# Mutating a minibinder against a Burkholderiaceae cupin

The target was a cupin from Burkholderiaceae.

Target sequence: MDDETTTSPMKSRYGIVVFREEKAESLDEAGVMVNHSSSVANAGIRKVVEAGLEEGYVAKCLFRSPDPDGFTLIYLWFKGNYVLPTHTHNTDCLYYVIAGEIHLGKQVLTAGDGFFLGADTPYGYTAGPQGVEVLEFRNSTAFDITVRDGMEKAWEKLVGICEANRELWKTQKPPLRQPKVV

Starting minibinder sequence: MRVITYKDKEVEVVRVEFEGYEDIFVYIDDELFKFIYENGKLEPIEDYVNDPEDTEEVRELLLEYYLN

Predicted complex (target, then binder):
């Protein structure tokens, strides 16, 4: 494997491991995230997937340490108006916004902004109308996702969002990065 | 996170602090209620998702037994 394509960690022969986005596995292929959601939440998730949820994002595992105590770097692009339902992860995470917007509670985060997410903290957010690109840094090489909402109306609302946006998502491009005006 | 018992159900409450306000998440069985708590006022975050009577009952529970 040449140095441009390695996705395997190298022991400290050179102390540097290069990763390339075009060689990155999807989050699912990398197997770094395990689903611990309730059966009722999974039923809702299946409805949203049938409505086009997977068209609404791109998730890539850019780097995963071979050491279980190491780090994971994940790139995500959530497309316009994408809604993440409320969920938790069992590990800490730092979010960094590359481009676009995250609407987190009353906060609007743009390029250069970010937040710390503590383990087992419920959260969800909406991507702005142009979408959002983020990096997720985790001090772990495996983590879960847990959704516990079984309310049919909550899932129907997300189905409606997917149905309204799924055609746009098929051709949408990542948002242009705009530095903050200070 | 705090778990309290109400009408023979476990009510799990998680407060997520921001600067100047909190999001409050309440899990009861398979249901999730979401509130914003700001300046002593507690309001539901989502419209049309939870039953309005259930939401008001949870809101009153939070104000009476959990929030000062």
């Amino acid at each position: 494997m040449d140095d441009e394509t390695t996705t395997s960690p190298m022991k400290s022969r050179y102390g540097i491991v290069v990763f390339r986005e075009e060689k990155a596995e999807s989050l699912d292929e990398a197997g770094v995230m395990v689903n611990h959601s309730s059966s009722v939440a999974n039923a809702g998730i299946r409805k949203v997937v049938e409505a086009g949820l997977e068209e609404g994002y791109v998730a890539k595992c850019l780097f995963r340490s071979p050491d279980p105590d190491g780090f994971t770097l994940i790139y995500l692009w959530f497309k316009g108006n994408y809604v993440l339902p409320t969920h938790t992860h069992n590990t800490d995470c730092l979010y960094y916004v590359i481009a676009g917007e995250i609407h987190l509670g009353k906060q609007v985060l743009t390029a250069g902004d970010g937040f710390f997410l503590g383990a087992d903290t419920p959260y969800g957010y909406t991507a702005g109308p142009q979408g959002v690109e983020v990096l997720e840094f985790r001090n772990s090489t495996a983590f879960d996702i847990t959704v516990r909402d079984g309310m049919e109306k909550a899932w129907e609302k997300l189905v409606g969002i997917c149905e309204a946006n799924r055609e746009l998502w098929k051709t949408q491009k990542p948002p242009l990065r705009q530095p903050k005006v200070v | 996170m705090r778990v309290i018992t109400y009408k023979d159900k476990e009510v799990e409450v998680v407060r997520v602090e921001f600067e100047g306000y909190e999001d409050i998440f309440v899990y009861i069985d398979d249901e999730l209620f979401k509130f914003i708590y700001e300046n002593g006022k507690l309001e539901p975050i989502e419209d049309y998702v939870n039953d309005p009577e259930d939401t008001e009952e949870v809101r009153e529970l939070l104000l009476e037994y959990y929030l000062n």

All structures and binding outcomes described here were predicted by computer, and none was measured in an experiment.

## Asp23Glu

Predicted affinity for the target decreased after Asp23Glu, relative to the starting design. Both side chains, on the binder's third strand, only grazed target Gly105. Elsewhere, binder Asp30 lost its contact with target Val40 and its backbone hydrogen bond to target Gly150. Those losses may have outweighed a new hydrogen bond from binder Tyr27 to the backbone of target Arg148 and a new contact between binder Val49 and target Lys153. Asp23 was kept.

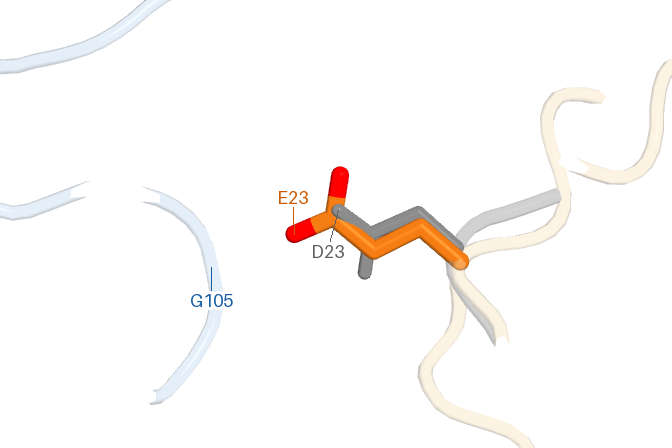
Asp23Glu beside target Gly105, with the old side chain in gray, the new one in orange and the target in blue. Throughout, dashed lines are the polar contacts of just the one model drawn; a bond that most other predictions lack is treated as absent in the text.

## Val49Leu

The Val49Leu variant had lower predicted affinity than the starting design. This binder loop position rested against target Ala154 with either side chain, and binder Tyr21 gained packing against target Gln107. No contact was lost that would explain the decline, and valine stayed.

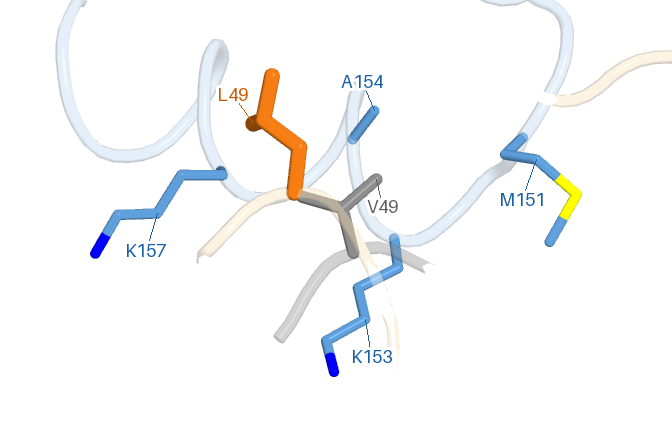
Val49Leu with target Met151, Lys153, Ala154 and Lys157.

## Tyr21Leu

When Tyr21Leu was put into the binder, predicted affinity fell far below that of the starting design. The loop tyrosine had lain against target Lys106 and hydrogen-bonded to both the Lys106 backbone and target Gln107. Leucine, with no ring or hydroxyl, merely brushed Gln107.

The binder also shifted. Its Val16 moved from target Thr121 to Leu104, and its Phe25 left target Thr86 and Pro122. The tyrosine therefore seemed to help hold the binder in position, and it was retained.

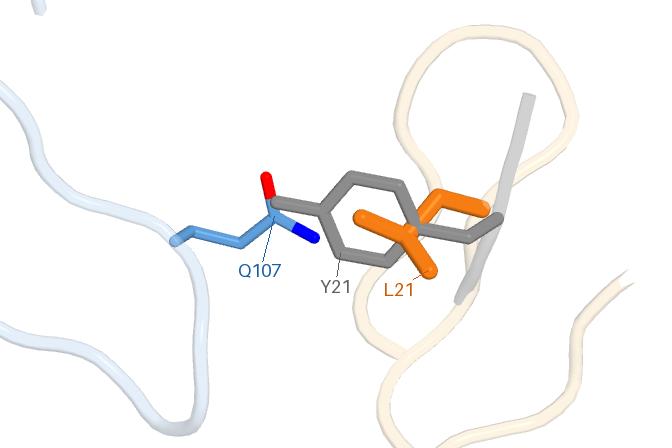
Tyr21Leu near target Gln107, with the old binder laid onto the new pose.

## Ile36Asp

For the Ile36Asp variant, binding was expected to be much weaker than the starting design's. Isoleucine, on the binder's fourth strand, had sat against target Lys106, whereas with aspartate the binder could not be placed reliably. An acid beside a lysine can look attractive, but much of a lysine side chain is hydrocarbon, and this spot probably needed a nonpolar partner. The mutation was dropped.

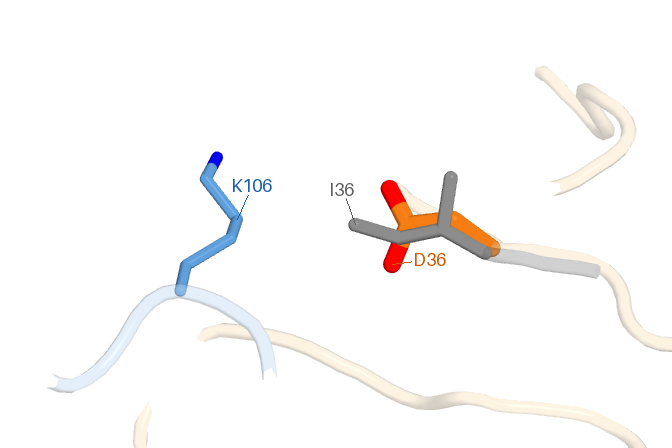
Ile36Asp beside target Lys106, with the variant laid onto the earlier design's pose.

## Val14His

The Val14His variant was predicted to bind more tightly than the starting design. On the binder's second strand, histidine met target Pro122 just as valine had, so the contacts alone did not explain the gain. A flat, polar ring may have suited the surface around the proline better than a branched aliphatic group. This variant became the best design so far.

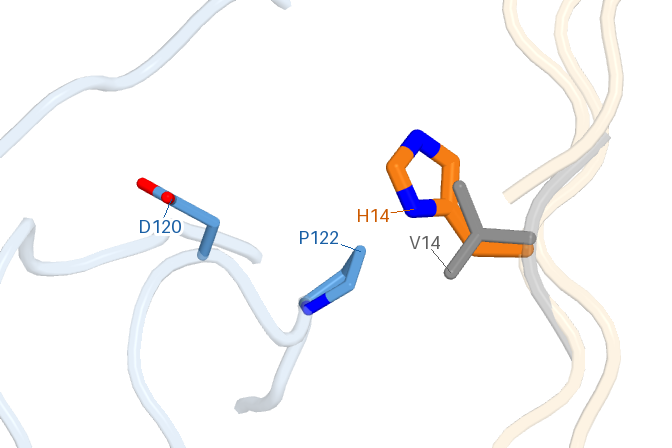
Val14His with target Asp120 and Pro122.

## Phe18Leu

Predicted affinity increased when Phe18Leu was added to the design carrying His14. The loop phenylalanine had touched target Leu104 and Gln107, and leucine kept only Gln107. Its neighbors adjusted: binder Glu19 now lay against Gln107 and hydrogen-bonded to it through its own backbone, while binder Tyr21 traded its hydrogen bond to Gln107 for packing.

The smaller side chain may have let the loop settle more comfortably around the glutamine. The best design so far now carried Val14His/Phe18Leu.

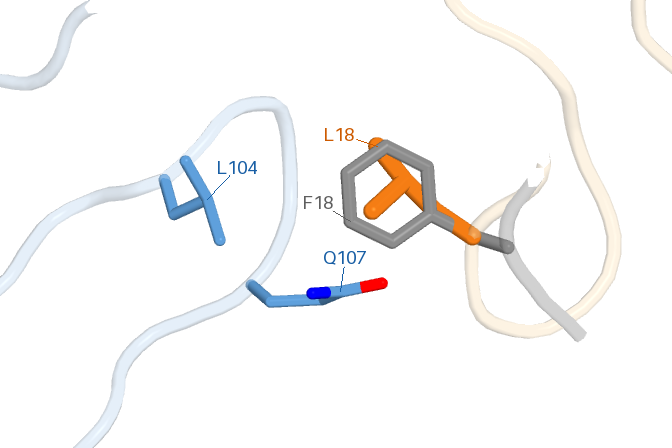
Phe18Leu with target Leu104 and Gln107.

## Val49Leu on the Val14His/Phe18Leu design

In this background, Val49Leu gave lower predicted affinity than the best design so far. Binder Val49 had been touching target Lys153 and Ala154, both in a helix. Leucine kept Lys153 but exchanged Ala154 for Lys157, and the backbone of binder Glu19 lost its hydrogen bond to target Gln107. Leucine had now fared worse in two backgrounds, suggesting that the more compact valine fitted this helix better. Val49 remained.

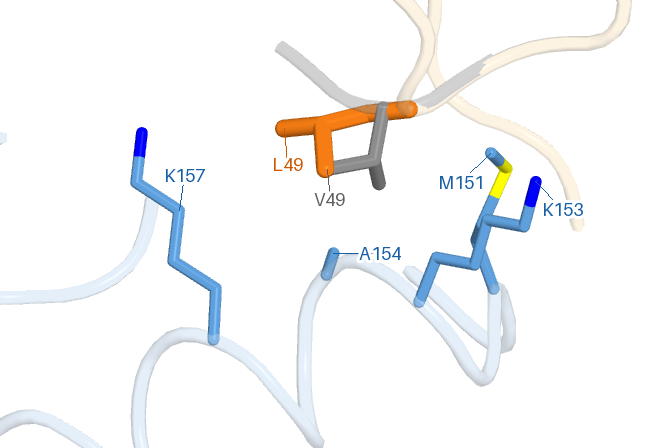
Val49Leu among target Met151, Lys153, Ala154 and Lys157.

## Tyr27Phe

With Tyr27Phe in the binder, computed affinity fell below that of the best design so far. The ring, on the third strand, stayed against target Arg148 and also reached target Pro122. Hydrogen bonds appeared between binder Tyr21 and target Gln107 and between binder Lys34 and target Thr86. These gains did not account for the decline, although the missing hydroxyl may have suited the polar surroundings of the arginine. Tyrosine was kept.

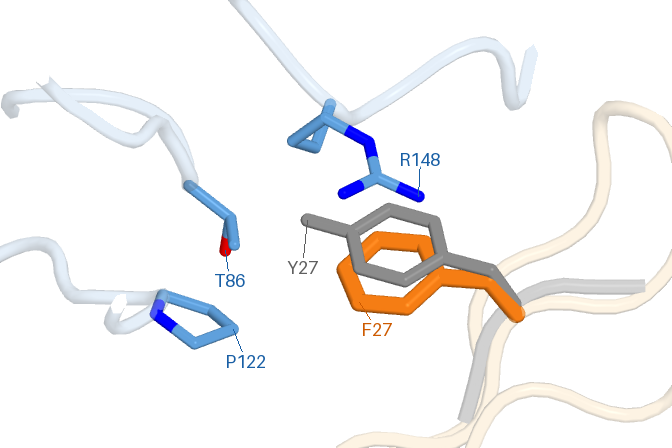
Tyr27Phe with target Thr86, Pro122 and Arg148.

## Glu19Lys

For the Glu19Lys variant, binding was expected to be weaker than that of the best design so far. Glutamate, in the binder loop, had both packed against target Gln107 and made a backbone hydrogen bond to it. Lysine scarcely reached Gln107, and a new hydrogen bond from binder Lys34 to target Thr86 apparently did not compensate. Because lysine has the same backbone atoms, the lost bond suggested that the charge reversal had nudged the loop. The mutation was not carried forward.

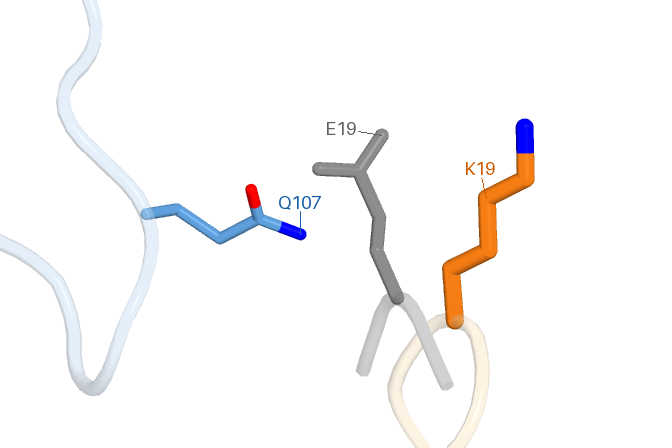
Glu19Lys beside target Gln107.

## Asp23Glu on the Val14His/Phe18Leu design

This time the Asp23Glu variant was predicted to bind about as well as the best design so far. Either acid made only glancing contact with target Gly105, and the rest of the interface held. The earlier penalty may thus have come from the accompanying losses at binder Asp30, which did not recur. With nothing gained, Asp23 stayed.

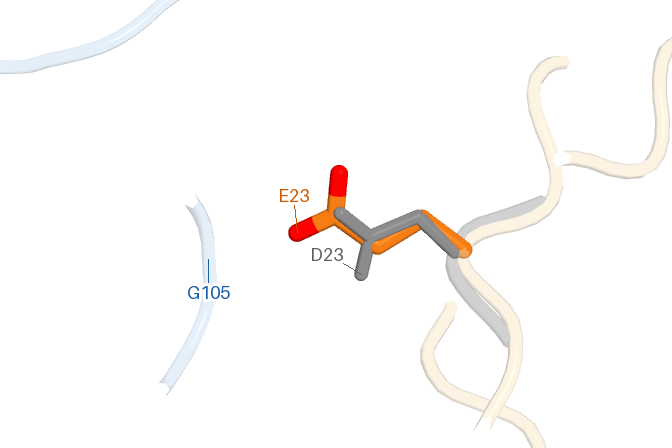
Asp23Glu next to target Gly105.

## Lys34Glu

Predicted affinity decreased sharply after Lys34Glu, compared with the best design so far. The lysine, on the binder's fourth strand, had only skimmed target Thr86, yet the glutamate variant yielded no trustworthy model of the complex. So light a contact could not explain so large an effect. One possibility was that extra negative charge on an already acidic binder was poorly tolerated here. Lys34 was retained.

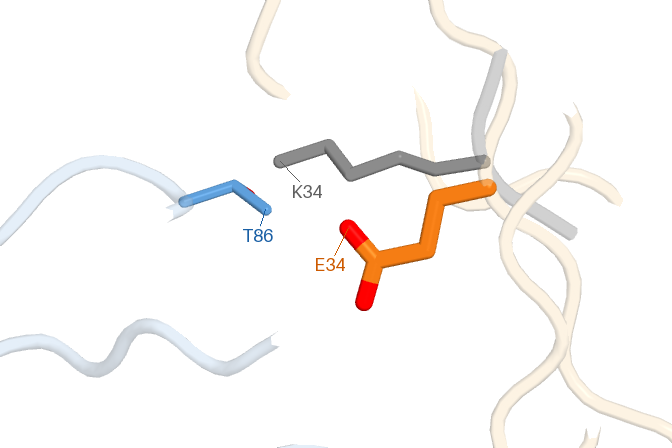
Lys34Glu near target Thr86.

## Leu32Phe

The Leu32Phe variant had far lower predicted affinity than the best design so far. Leucine, also on the fourth strand, had nestled against target Thr86 and Asp149, and with phenylalanine no convincing bound arrangement emerged. Both residues are hydrophobic, so size and shape were the likelier problem, with too little room for a rigid ring. Leucine stayed.

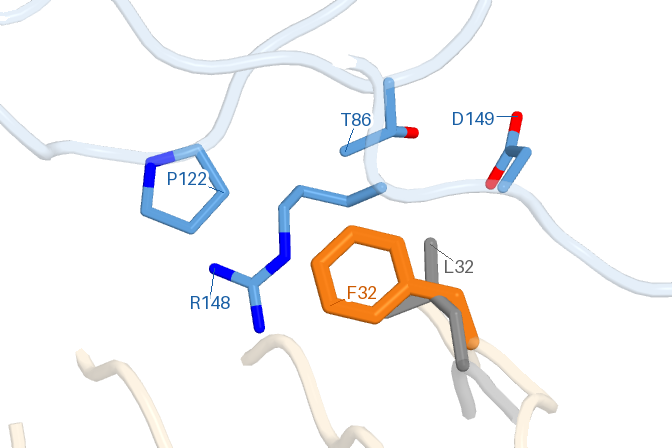
Leu32Phe with target Thr86, Pro122, Arg148 and Asp149.

## Tyr27Trp

When Tyr27Trp was introduced, modelled affinity fell relative to the best design so far. Tryptophan kept the contact with target Arg148 and spread onto target Thr86 and Pro122. As with phenylalanine, binder Tyr21 and Lys34 gained hydrogen bonds to target Gln107 and Thr86, respectively. Both aromatic replacements had added contacts and still done worse, which hinted at a preference for tyrosine's hydroxyl-bearing ring. Tyr27 was again kept.

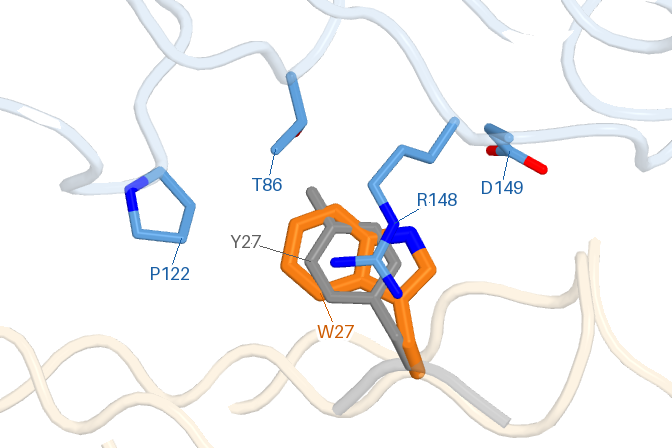
Tyr27Trp with target Thr86, Pro122, Arg148 and Asp149.

## Val16Lys

For the Val16Lys variant, binding was expected to be much weaker than that of the best design so far. Valine, on the binder's second strand, had pressed against target Thr121, while lysine left the binder's placement uncertain. A long, charged side chain was probably hard to accommodate where a small nonpolar one had fitted, since taking a charge out of water is costly. The mutation was discarded.

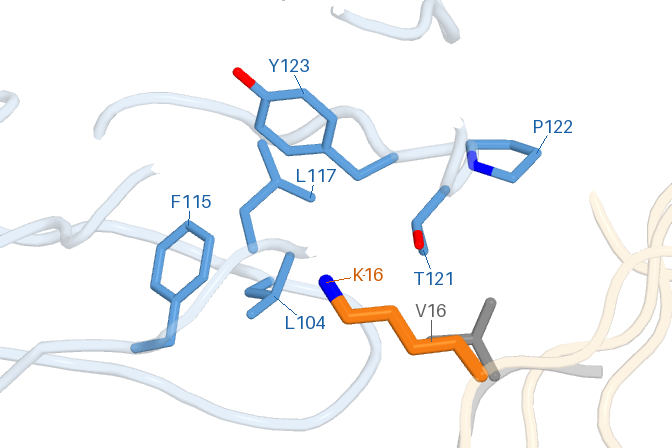
Val16Lys laid onto the earlier design's pose, with target Leu104, Phe115, Leu117, Thr121, Pro122 and Tyr123.

## Asp30Trp

The Asp30Trp variant was predicted to bind far less tightly than the best design so far. This binder loop position kept its backbone-to-backbone hydrogen bond with target Gly150, but tryptophan left target Val40 and lay against target Gly150 and Met151. Binder Glu19 lost its backbone hydrogen bond to target Gln107, while binder Lys34 gained a hydrogen bond to target Thr86. The added bulk or the lost charge may have mattered, though the contacts did not distinguish the two. Asp30 remained.

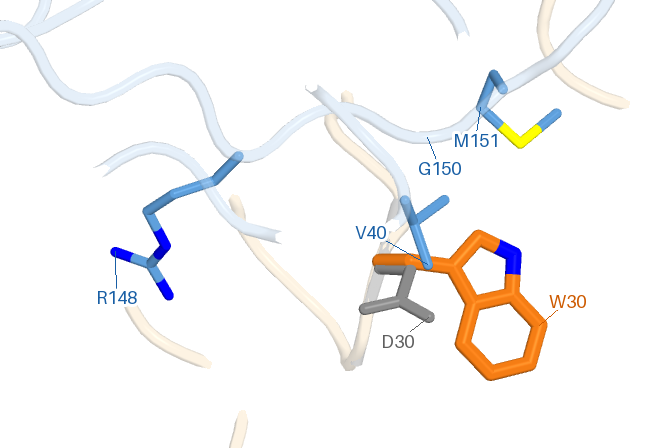
Asp30Trp with target Val40, Arg148, Gly150 and Met151.

## His14Ile

Computed affinity decreased steeply after His14Ile, relative to the best design so far. Isoleucine still met target Pro122, but binder Glu19 lost both its packing and its hydrogen bond with target Gln107, and binder Asp30 parted from target Val40. New hydrogen bonds from binder Tyr27 to the target's Arg148 backbone and from binder Lys34 to target Thr86 evidently did not make up for this.

Histidine had now outperformed both valine and isoleucine, supporting the idea that this position suited a flat, polar ring better than a branched aliphatic side chain. His14 was kept.

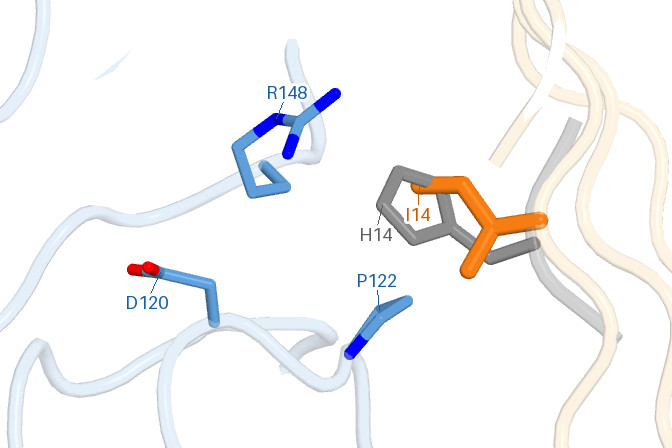
His14Ile with target Asp120, Pro122 and Arg148.

## The final design and what this target wants

The best design overall was Val14His/Phe18Leu, which was predicted to bind better than the starting design and had a confidently modelled interface.

Final sequence: MRVITYKDKEVEVHRVELEGYEDIFVYIDDELFKFIYENGKLEPIEDYVNDPEDTEEVRELLLEYYLN

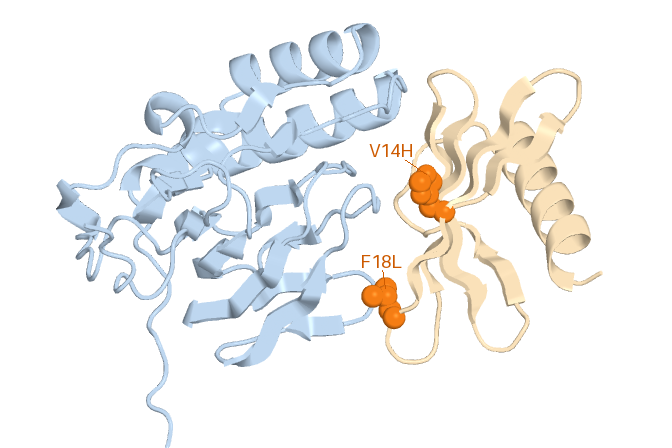
The whole final complex, with the target in pale blue, the binder in pale orange and the Val14His/Phe18Leu side chains as orange spheres.

Around target Lys106 and Gln107, the predictions favored a binder loop with leucine at 18, glutamate at 19 and tyrosine at 21, which together supplied packing and hydrogen bonds. Lys106 also took two complementary binder partners, nonpolar Ile36 for packing and Glu38 for a salt bridge, although Glu38 was never varied.

At target Thr121 and Pro122, they favored a small nonpolar valine at binder position 16 and histidine at 14. Target Thr86 and Asp149 were better served by leucine than by phenylalanine at binder position 32, and target Arg148 by tyrosine at 27. Binder Phe25 lay against target Thr86 and Pro122, binder Glu12 formed a salt bridge with target Arg148, and binder Glu31 touched target Met151, but none of these was tested. Aspartate was preferred at binder position 30, beside target Val40 and Gly150, and compact valine at 49, against target Lys153 and Ala154.

The predictions argued most strongly against putting charge at binder positions 16 or 36, adding bulky rings at 30 or 32, reversing the charge of Lys34, or replacing Tyr21 or His14 with leucine or isoleucine, respectively. Extra contacts alone were a poor guide, since several variants gained them and still lost predicted affinity.